The binder covers a largely helical surface of a LysR family transcriptional regulator from Mogibacterium timidum, where aromatic and aliphatic side chains lie among charged ones.

Target sequence: MNDLQIDYFMAVATNSSFTKTSEELFVSQPAISKQIALMEKELGVKLFIRNNKRTELTEAGRRYYDFLADTRQRWETSSTRSQSSRELRVRL

Starting binder: SSLETFLKKALSVLEAFISHLEKELNGKNKKKAKKVIKAINKLKKKFSKKLKKAEKGGFSKKEQKKIEKEVEKDVSEAFKKASIVYVN

Computed backbone of the complex, before any changes:
Amino acid sequence: MNDLQIDYFMAVATNSSFTKTSEELFVSQPAISKQIALMEKELGVKLFIRNNKRTELTEAGRRYYDFLADTRQRWETSSTRSQSSRELRVRL
Amino acid sequence: SSLETFLKKALSVLEAFISHLEKELNGKNKKKAKKVIKAINKLKKKFSKKLKKAEKGGFSKKEQKKIEKEVEKDVSEAFKKASIVYVN
């Protein structure tokens, strides 16, 4: 998994909307959906419920969102300490 | 030093991984969570030793950059392993 995929997941989860995320990030909905599908394959779980009416997290999706929100915040504050800090943000 | 600050943050992040994995010790992922927690504790010991030496000014700039890259790799791998256990 890479930071782009994590950024897309976090944005869709926060917005509860692929459409709003597409507009905010200036990225097509198919491109966002493709990256999230790759994440789901690597994790071995579905992160969103497949439903045309609403964008909803699965239980696994909710757990992953909570984990990312806590751990990524702690790591982001190291960006000024090394030449690879930008790379680390990309990874998380 | 910047290396000291970096290592302290890395240790804090590893503690967060363990804290989340500990929630899994009463569930279906108990064995996997224990294995990853054990691996992360080994990393914490390694980083703590490096922090003690860094506090004494024991690393050149070249060594500091190398350590930062190694720590980033170790943390990224721990993050991936913890994520897979926590979401399954």
């Amino acid at each position: 998994m890479n930071d782009l995929q994590i950024d897309y997941f976090m944005a869709v989860a926060t917005n509860s909307s692929f459409t709003k995320t597409s507009e905010e990030l200036f990225v097509s909905q198919p491109a966002i959906s493709k990256q999230i599908a790759l994440m789901e394959k690597e994790l071995g779980v579905k992160l969103f419920i497949r439903n045309n009416k609403r964008t909803e997290l699965t239980e696994a999706g909710r757990r992953y969102y909570d984990f990312l929100a806590d751990t990524r915040q702690r790591w982001e504050t190291s960006s000024t300490r090394s030449q690879s800090s930008r790379e680390l943000r990309v990874r998380l | 030093s910047s290396l000291e600050t970096f290592l302290k943050k890395a240790l804090s992040v590893l503690e967060a991984f363990i804290s989340h994995l500990e929630k899994e010790l009463n569930g279906k992922n108990k064995k996997k969570a224990k294995k990853v927690i054990k691996a992360i504790n080994k990393l914490k010991k390694k980083f703590s030793k490096k922090l003690k030496k860094a506090e004494k000014g024991g690393f050149s700039k070249k060594e500091q950059k190398k350590i930062e890259k190694e720590v980033e790799k170790d943390v990224s791998e721990a993050f991936k392993k913890a994520s897979i256990v926590y979401v399954n």

The binder's first helix runs along target Phe67, Thr71 and Trp75, while its third reaches target Leu43, Val45 and Tyr64. All structures and binding outcomes here are computer predictions, not measurements. Each mutant is built on the running best, initially the starting binder, and compared with it.

## Mutant 1: p.Phe17Leu

Binder Phe17, in helix 1, rests against target Phe67 and Thr71. With leucine, the predicted effect is negative. The binder cannot be placed reliably; perhaps this site prefers a flat ring to a branched chain.

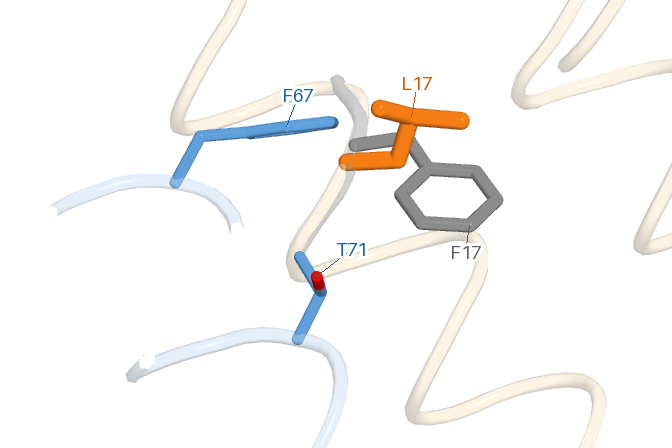
p.Phe17Leu, with the old side chain gray, the new one orange, and target Phe67 and Thr71 blue. In every panel, a dashed line is a polar contact in that particular model; the text follows the consensus of the predictions, so the two can differ.

## Mutant 2: p.Val87Ile

At the end of helix 3, binder Val87 nestles among target Leu43, Val45 and Tyr64. Isoleucine has a negative predicted effect. Its placement is uncertain, but the extra carbon may crowd this hydrophobic patch.

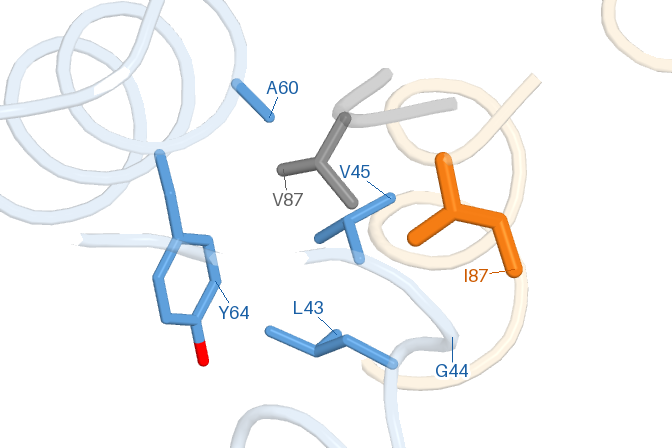
p.Val87Ile beside target Leu43, Val45 and Tyr64.

## Mutant 3: p.Lys9Ile

Binder Lys9, in helix 1, lies against target Trp75 and Ser78. The predicted effect is strongly negative. No dependable complex emerges, though isoleucine plausibly lacks the reach and polar tip this spot needs.

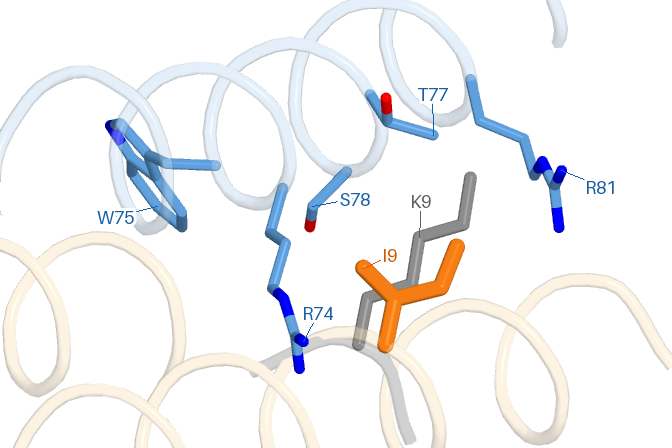
p.Lys9Ile near target Trp75, Thr77 and Ser78.

## Mutant 4: p.Ala16Asn/p.Val87Tyr

Binder Ala16, in helix 1, touches target Arg74, while binder Val87 occupies its hydrophobic patch. Enlarging both gives a negative predicted effect. The docking is unresolved, and either larger side chain could be responsible.

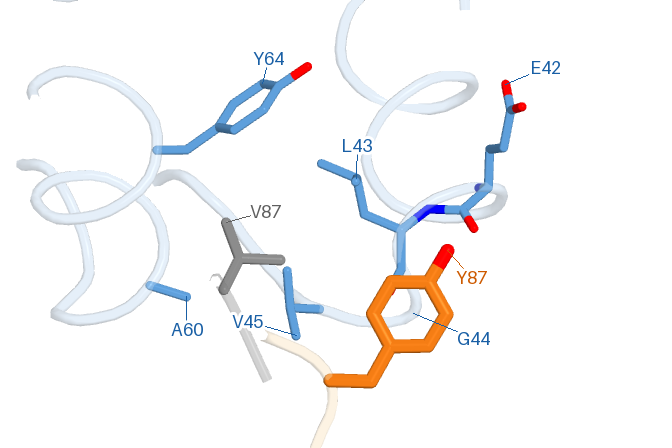
p.Val87Tyr with target Leu43, Val45 and Tyr64.

## Mutant 5: p.Glu68Asp/p.Phe79Ile

In binder helix 3, Glu68 has no lasting partner, whereas Phe79 meets target Ile6, Phe67, Leu68 and Leu92. The pair's predicted effect is negative. Without a trustworthy arrangement, contacts cannot explain why.

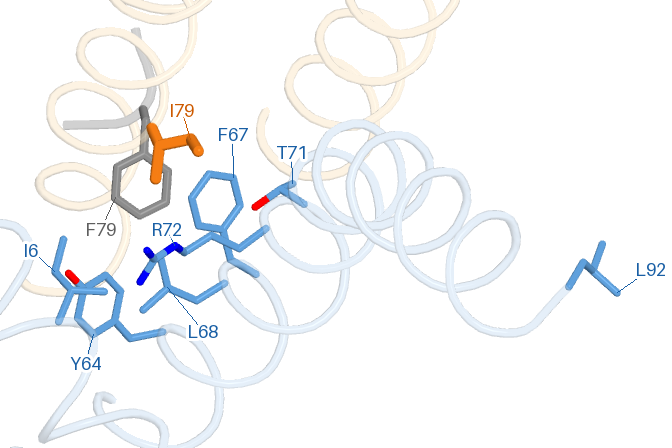
p.Phe79Ile among target Ile6, Phe67, Leu68 and Leu92.

## Mutant 6: p.Glu68Gln/p.Ala82Ile

Binder Glu68 now changes alongside Ala82, a helix 3 residue that grazes target Phe67. Here too the predicted effect is negative, and the starting binder remains the running best. The geometry is uncertain, although isoleucine may be too bulky there.

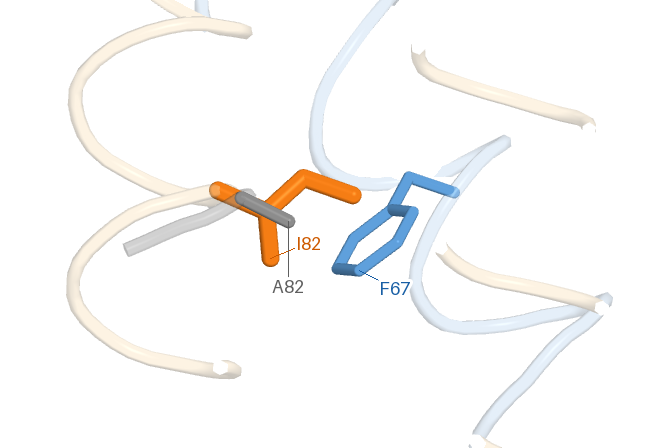
p.Ala82Ile next to target Phe67.

## Mutant 7: p.Lys8Asn/p.Phe79Gly

Binder Lys8, in helix 1, makes no persistent contact, while binder Phe79 leans on the hydrophobic cluster around target Phe67. The predicted effect is positive, and both edits enter the running best.

Binder Asn8 stays free and Gly79 only brushes target Phe67, but binder Ala82 now settles against that ring and binder Val87 reaches target Arg63. Removing bulk may let helix 3 seat better, though neither edit is tested alone.

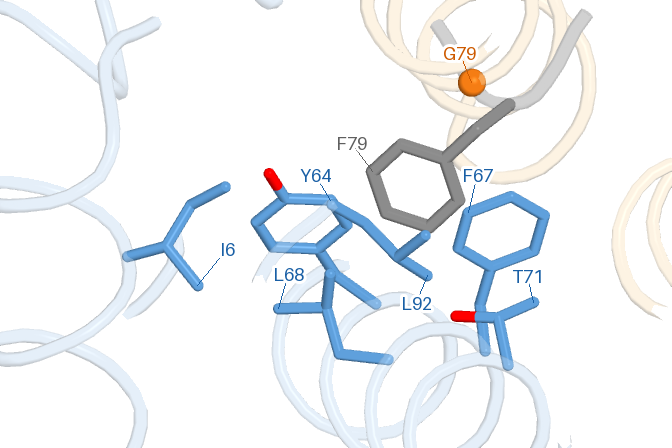
p.Phe79Gly facing target Ile6, Phe67, Leu68 and Leu92.

## Mutant 8: p.Gly79Ala/p.Ile84Ser

Binder Gly79 skims target Phe67, and binder Ile84, further along helix 3, contacts target Leu43. Together the edits have a strongly negative predicted effect. No reliable binding mode appears; the added methyl, the lost hydrophobic contact or both could matter.

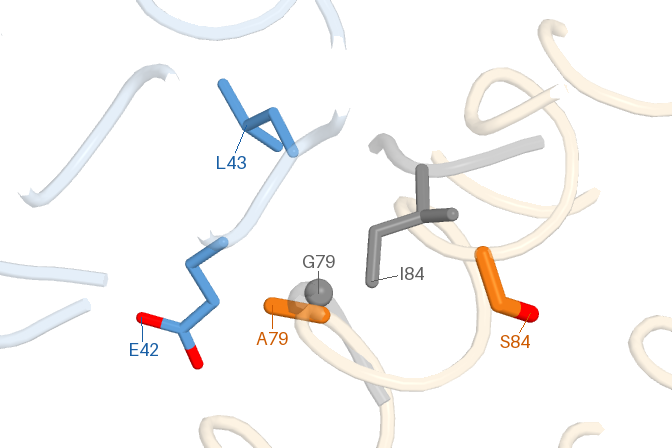
p.Gly79Ala/p.Ile84Ser with target Glu42 and Leu43.

## Mutant 9: p.Ser83Ala

Ser83, in binder helix 3, sits against target Tyr64 and Phe67. Alanine brings a positive predicted effect and is carried forward.

It keeps both aromatic neighbours, while binder Val87 gains target Val45 and Ala60, and binder Lys9 regains target Ser78. A methyl probably suits these rings better than a hydroxyl, which is costly to bury without a hydrogen-bond partner. Alanine also favors helix formation.

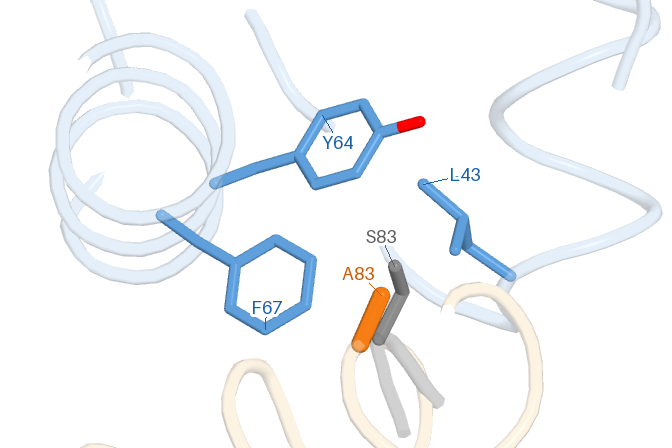
p.Ser83Ala against target Leu43, Tyr64 and Phe67.

## Mutant 10: p.Phe17Val/p.Ile84Arg

Binder Phe17 contacts target Phe67 and Thr71, and binder Ile84 covers target Leu43. Replacing both is strongly negative in predicted effect.

Binder Val17 scarcely reaches target Thr71, while binder Arg84 forms a salt bridge with target Glu42 and hydrogen-bonds to its backbone. Elsewhere, binder Lys9, Lys80 and Val87 lose some packing. The new polar links apparently cannot repay the lost nonpolar contact.

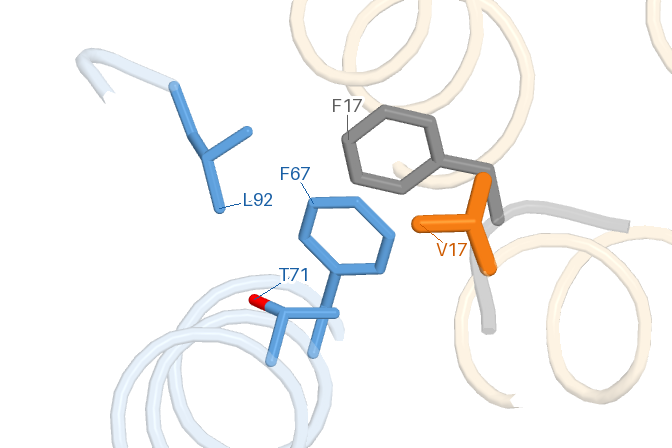
p.Phe17Val beside target Phe67, Thr71 and Leu92.

## Mutant 11: p.Lys9Asn/p.Val87Gln

Binder Lys9 lies along target Trp75 and Ser78 and hydrogen-bonds to Thr77; binder Val87 meets target Val45, Ala60, Arg63 and Tyr64. The predicted effect is large and negative. The docking becomes uncertain, possibly because asparagine is too short and glutamine too large and polar.

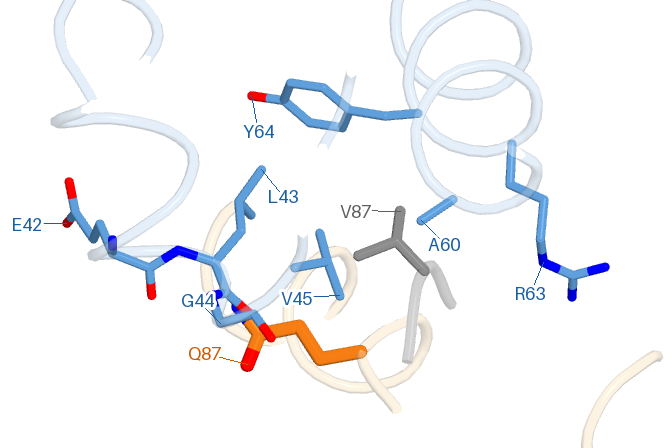
p.Val87Gln among target Val45, Ala60, Arg63 and Tyr64.

## Mutant 12: p.Phe17His/p.Glu72Leu

Binder Phe17 rests on target Phe67 and Thr71, while Glu72, in binder helix 3, has no consistent target contact. The predicted effect is positive, making this the running best.

Binder His17 retains both partners, and Leu72 stays off the target. Binder Val13 gains target Thr71, and binder Lys9 gains target Ser79 and a hydrogen bond to the Trp75 backbone. A smaller, still flat ring may let helix 1 settle, but leucine could also contribute by stabilizing helix 3.

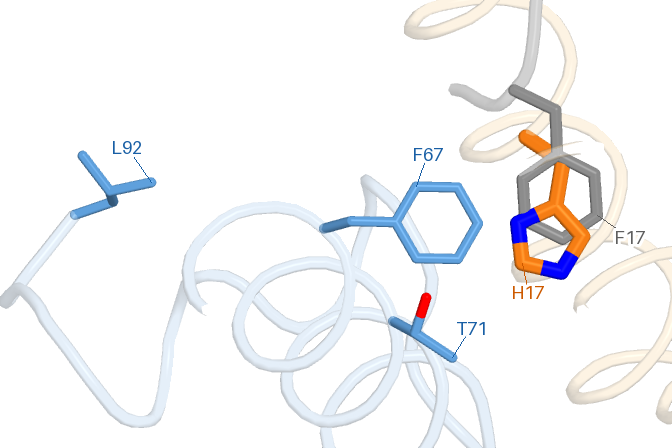
p.Phe17His beside target Phe67, Thr71 and Leu92.

## Mutant 13: p.Gly79Val/p.Ala83Phe

Binder Gly79 lightly touches target Phe67, and binder Ala83 fits against target Tyr64 and Phe67. Enlarging them has a strongly negative predicted effect. The complex is poorly defined, consistent with added bulk holding helix 3 away.

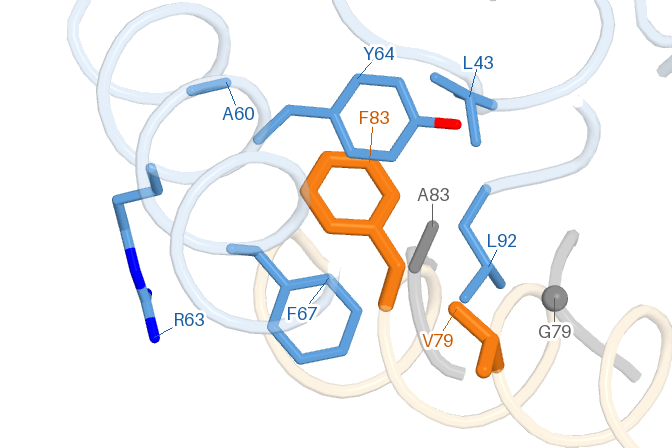
p.Gly79Val/p.Ala83Phe near target Leu43, Tyr64 and Phe67.

## Mutant 14: p.Ala16Arg

Binder Ala16 tucks against target Arg74. For arginine, the predicted effect is strongly negative. It forms a salt bridge with target Asp70 but puts its positive charge beside Arg74. The binder shifts, losing its Lys9 hydrogen bond to target Trp75 and its Val13 contact with target Thr71. Repulsion and bulk probably outweigh the bridge.

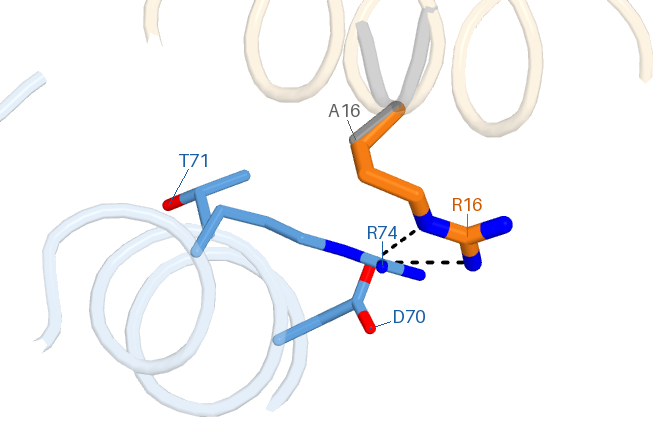
p.Ala16Arg with target Asp70, Thr71 and Arg74.

## Mutant 15: p.Glu15Gln

Glu15, in binder helix 1, just grazes target Arg74. The predicted effect is essentially neutral, and the edit is not kept. Glutamine makes the same marginal contact, suggesting that the charge contributes little.

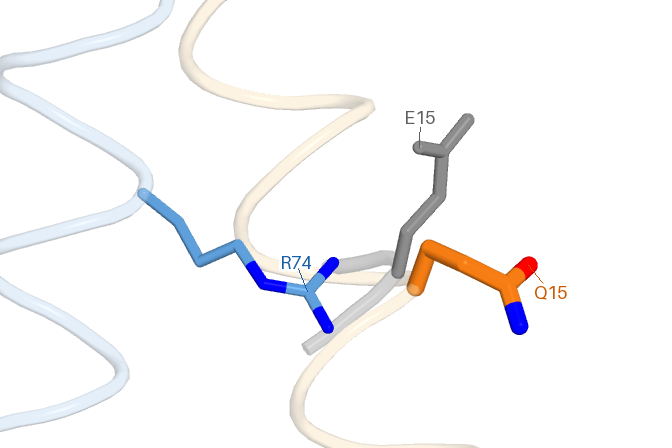
p.Glu15Gln near target Arg74.

## Mutant 16: p.Asn8Gln

In the running best, binder Asn8 brushes target Ser78. Lengthening it has a negligible predicted effect, so asparagine stays. Glutamine finds no regular partner, implying that the faint contact is dispensable.

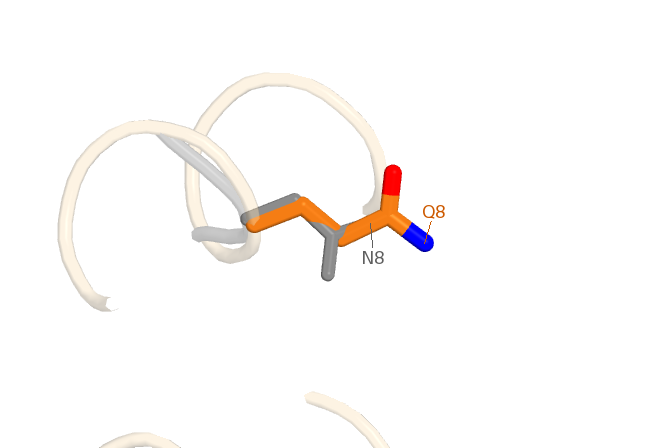
p.Asn8Gln, with no target residue near enough to draw.

## Mutant 17: p.Ala16Gly/p.Val87Lys

Binder Ala16 meets target Arg74, and binder Val87 fills the patch around target Val45 and Tyr64. A strongly negative predicted effect follows. No convincing placement results; glycine may loosen helix 1, and lysine may bring charge into a mostly nonpolar site.

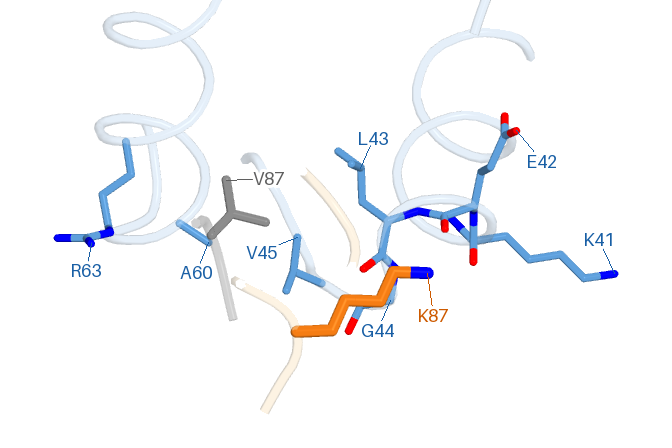
p.Val87Lys near target Leu43, Val45, Ala60 and Arg63.

## Mutant 18: p.Phe6His/p.Tyr86Lys

Phe6, in binder helix 1, contacts target Trp75. Tyr86, in binder helix 3, lies against target Arg63 and Phe67, with a backbone hydrogen bond to the arginine. The predicted effect is strongly negative.

Binder His6 hardly reaches target Trp75, and binder Lys86 keeps the hydrogen bond but trades packing for a like charge near target Arg63. Binder Val13 and Leu72 gain target Arg74 and Trp75, respectively, apparently too little to replace the aromatic contacts.

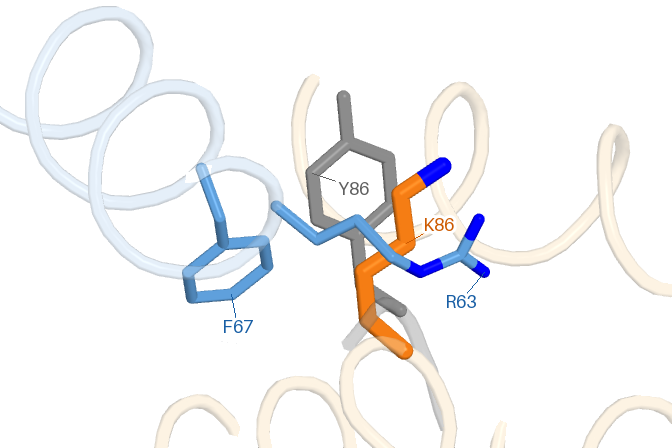
p.Tyr86Lys beside target Arg63 and Phe67.

## What this target wants

The overall best is mutant 12, which carries p.Lys8Asn/p.Phe17His/p.Glu72Leu/p.Phe79Gly/p.Ser83Ala. Its interface is confidently modelled, and its predicted binding is far better than the starting binder's.

Final sequence: SSLETFLNKALSVLEAHISHLEKELNGKNKKKAKKVIKAINKLKKKFSKKLKKAEKGGFSKKEQKKIEKEVLKDVSEAGKKAAIVYVN

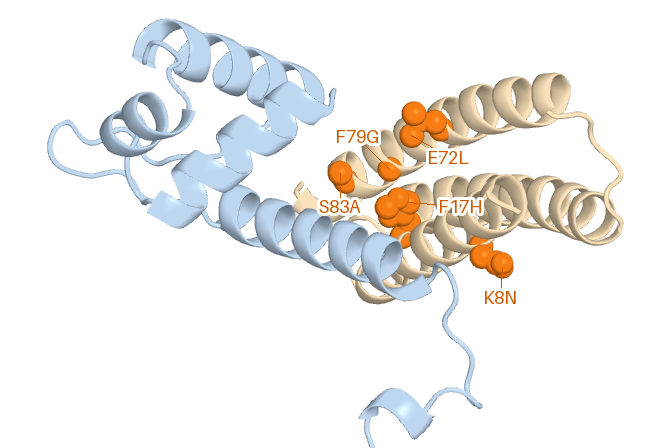
The final complex, with the target pale blue, the binder pale orange and the changed side chains as orange spheres.

On binder helix 1, the predictions favor hydrophobic Phe6 and Val13 against target Trp75, and the long Lys9 reaching that residue's backbone. They favor a small Ala16 opposite target Arg74, and a flat ring at binder position 17 against target Phe67 and Thr71. Binder His20 and Glu24 supply polar links to target Asp70 and Arg63, though neither is varied.

On binder helix 3, they favor small residues facing target Phe67: Gly79, Ala82 and Ala83, with the cleanest evidence for Ala83. Binder Ile84, Tyr86 and a compact Val87 provide the surrounding nonpolar contact, while the untested binder Lys80 and Asn88 engage target Glu42 and the Leu43 backbone.

The predictions disfavor bulk on that small-residue face, anything larger than valine at binder position 87, branched aliphatic side chains at binder positions 9 and 17, and positive charge beside target Arg63 or Arg74, although several of these lessons rest on paired edits. Close seating of both helices appears to matter more than an extra salt bridge.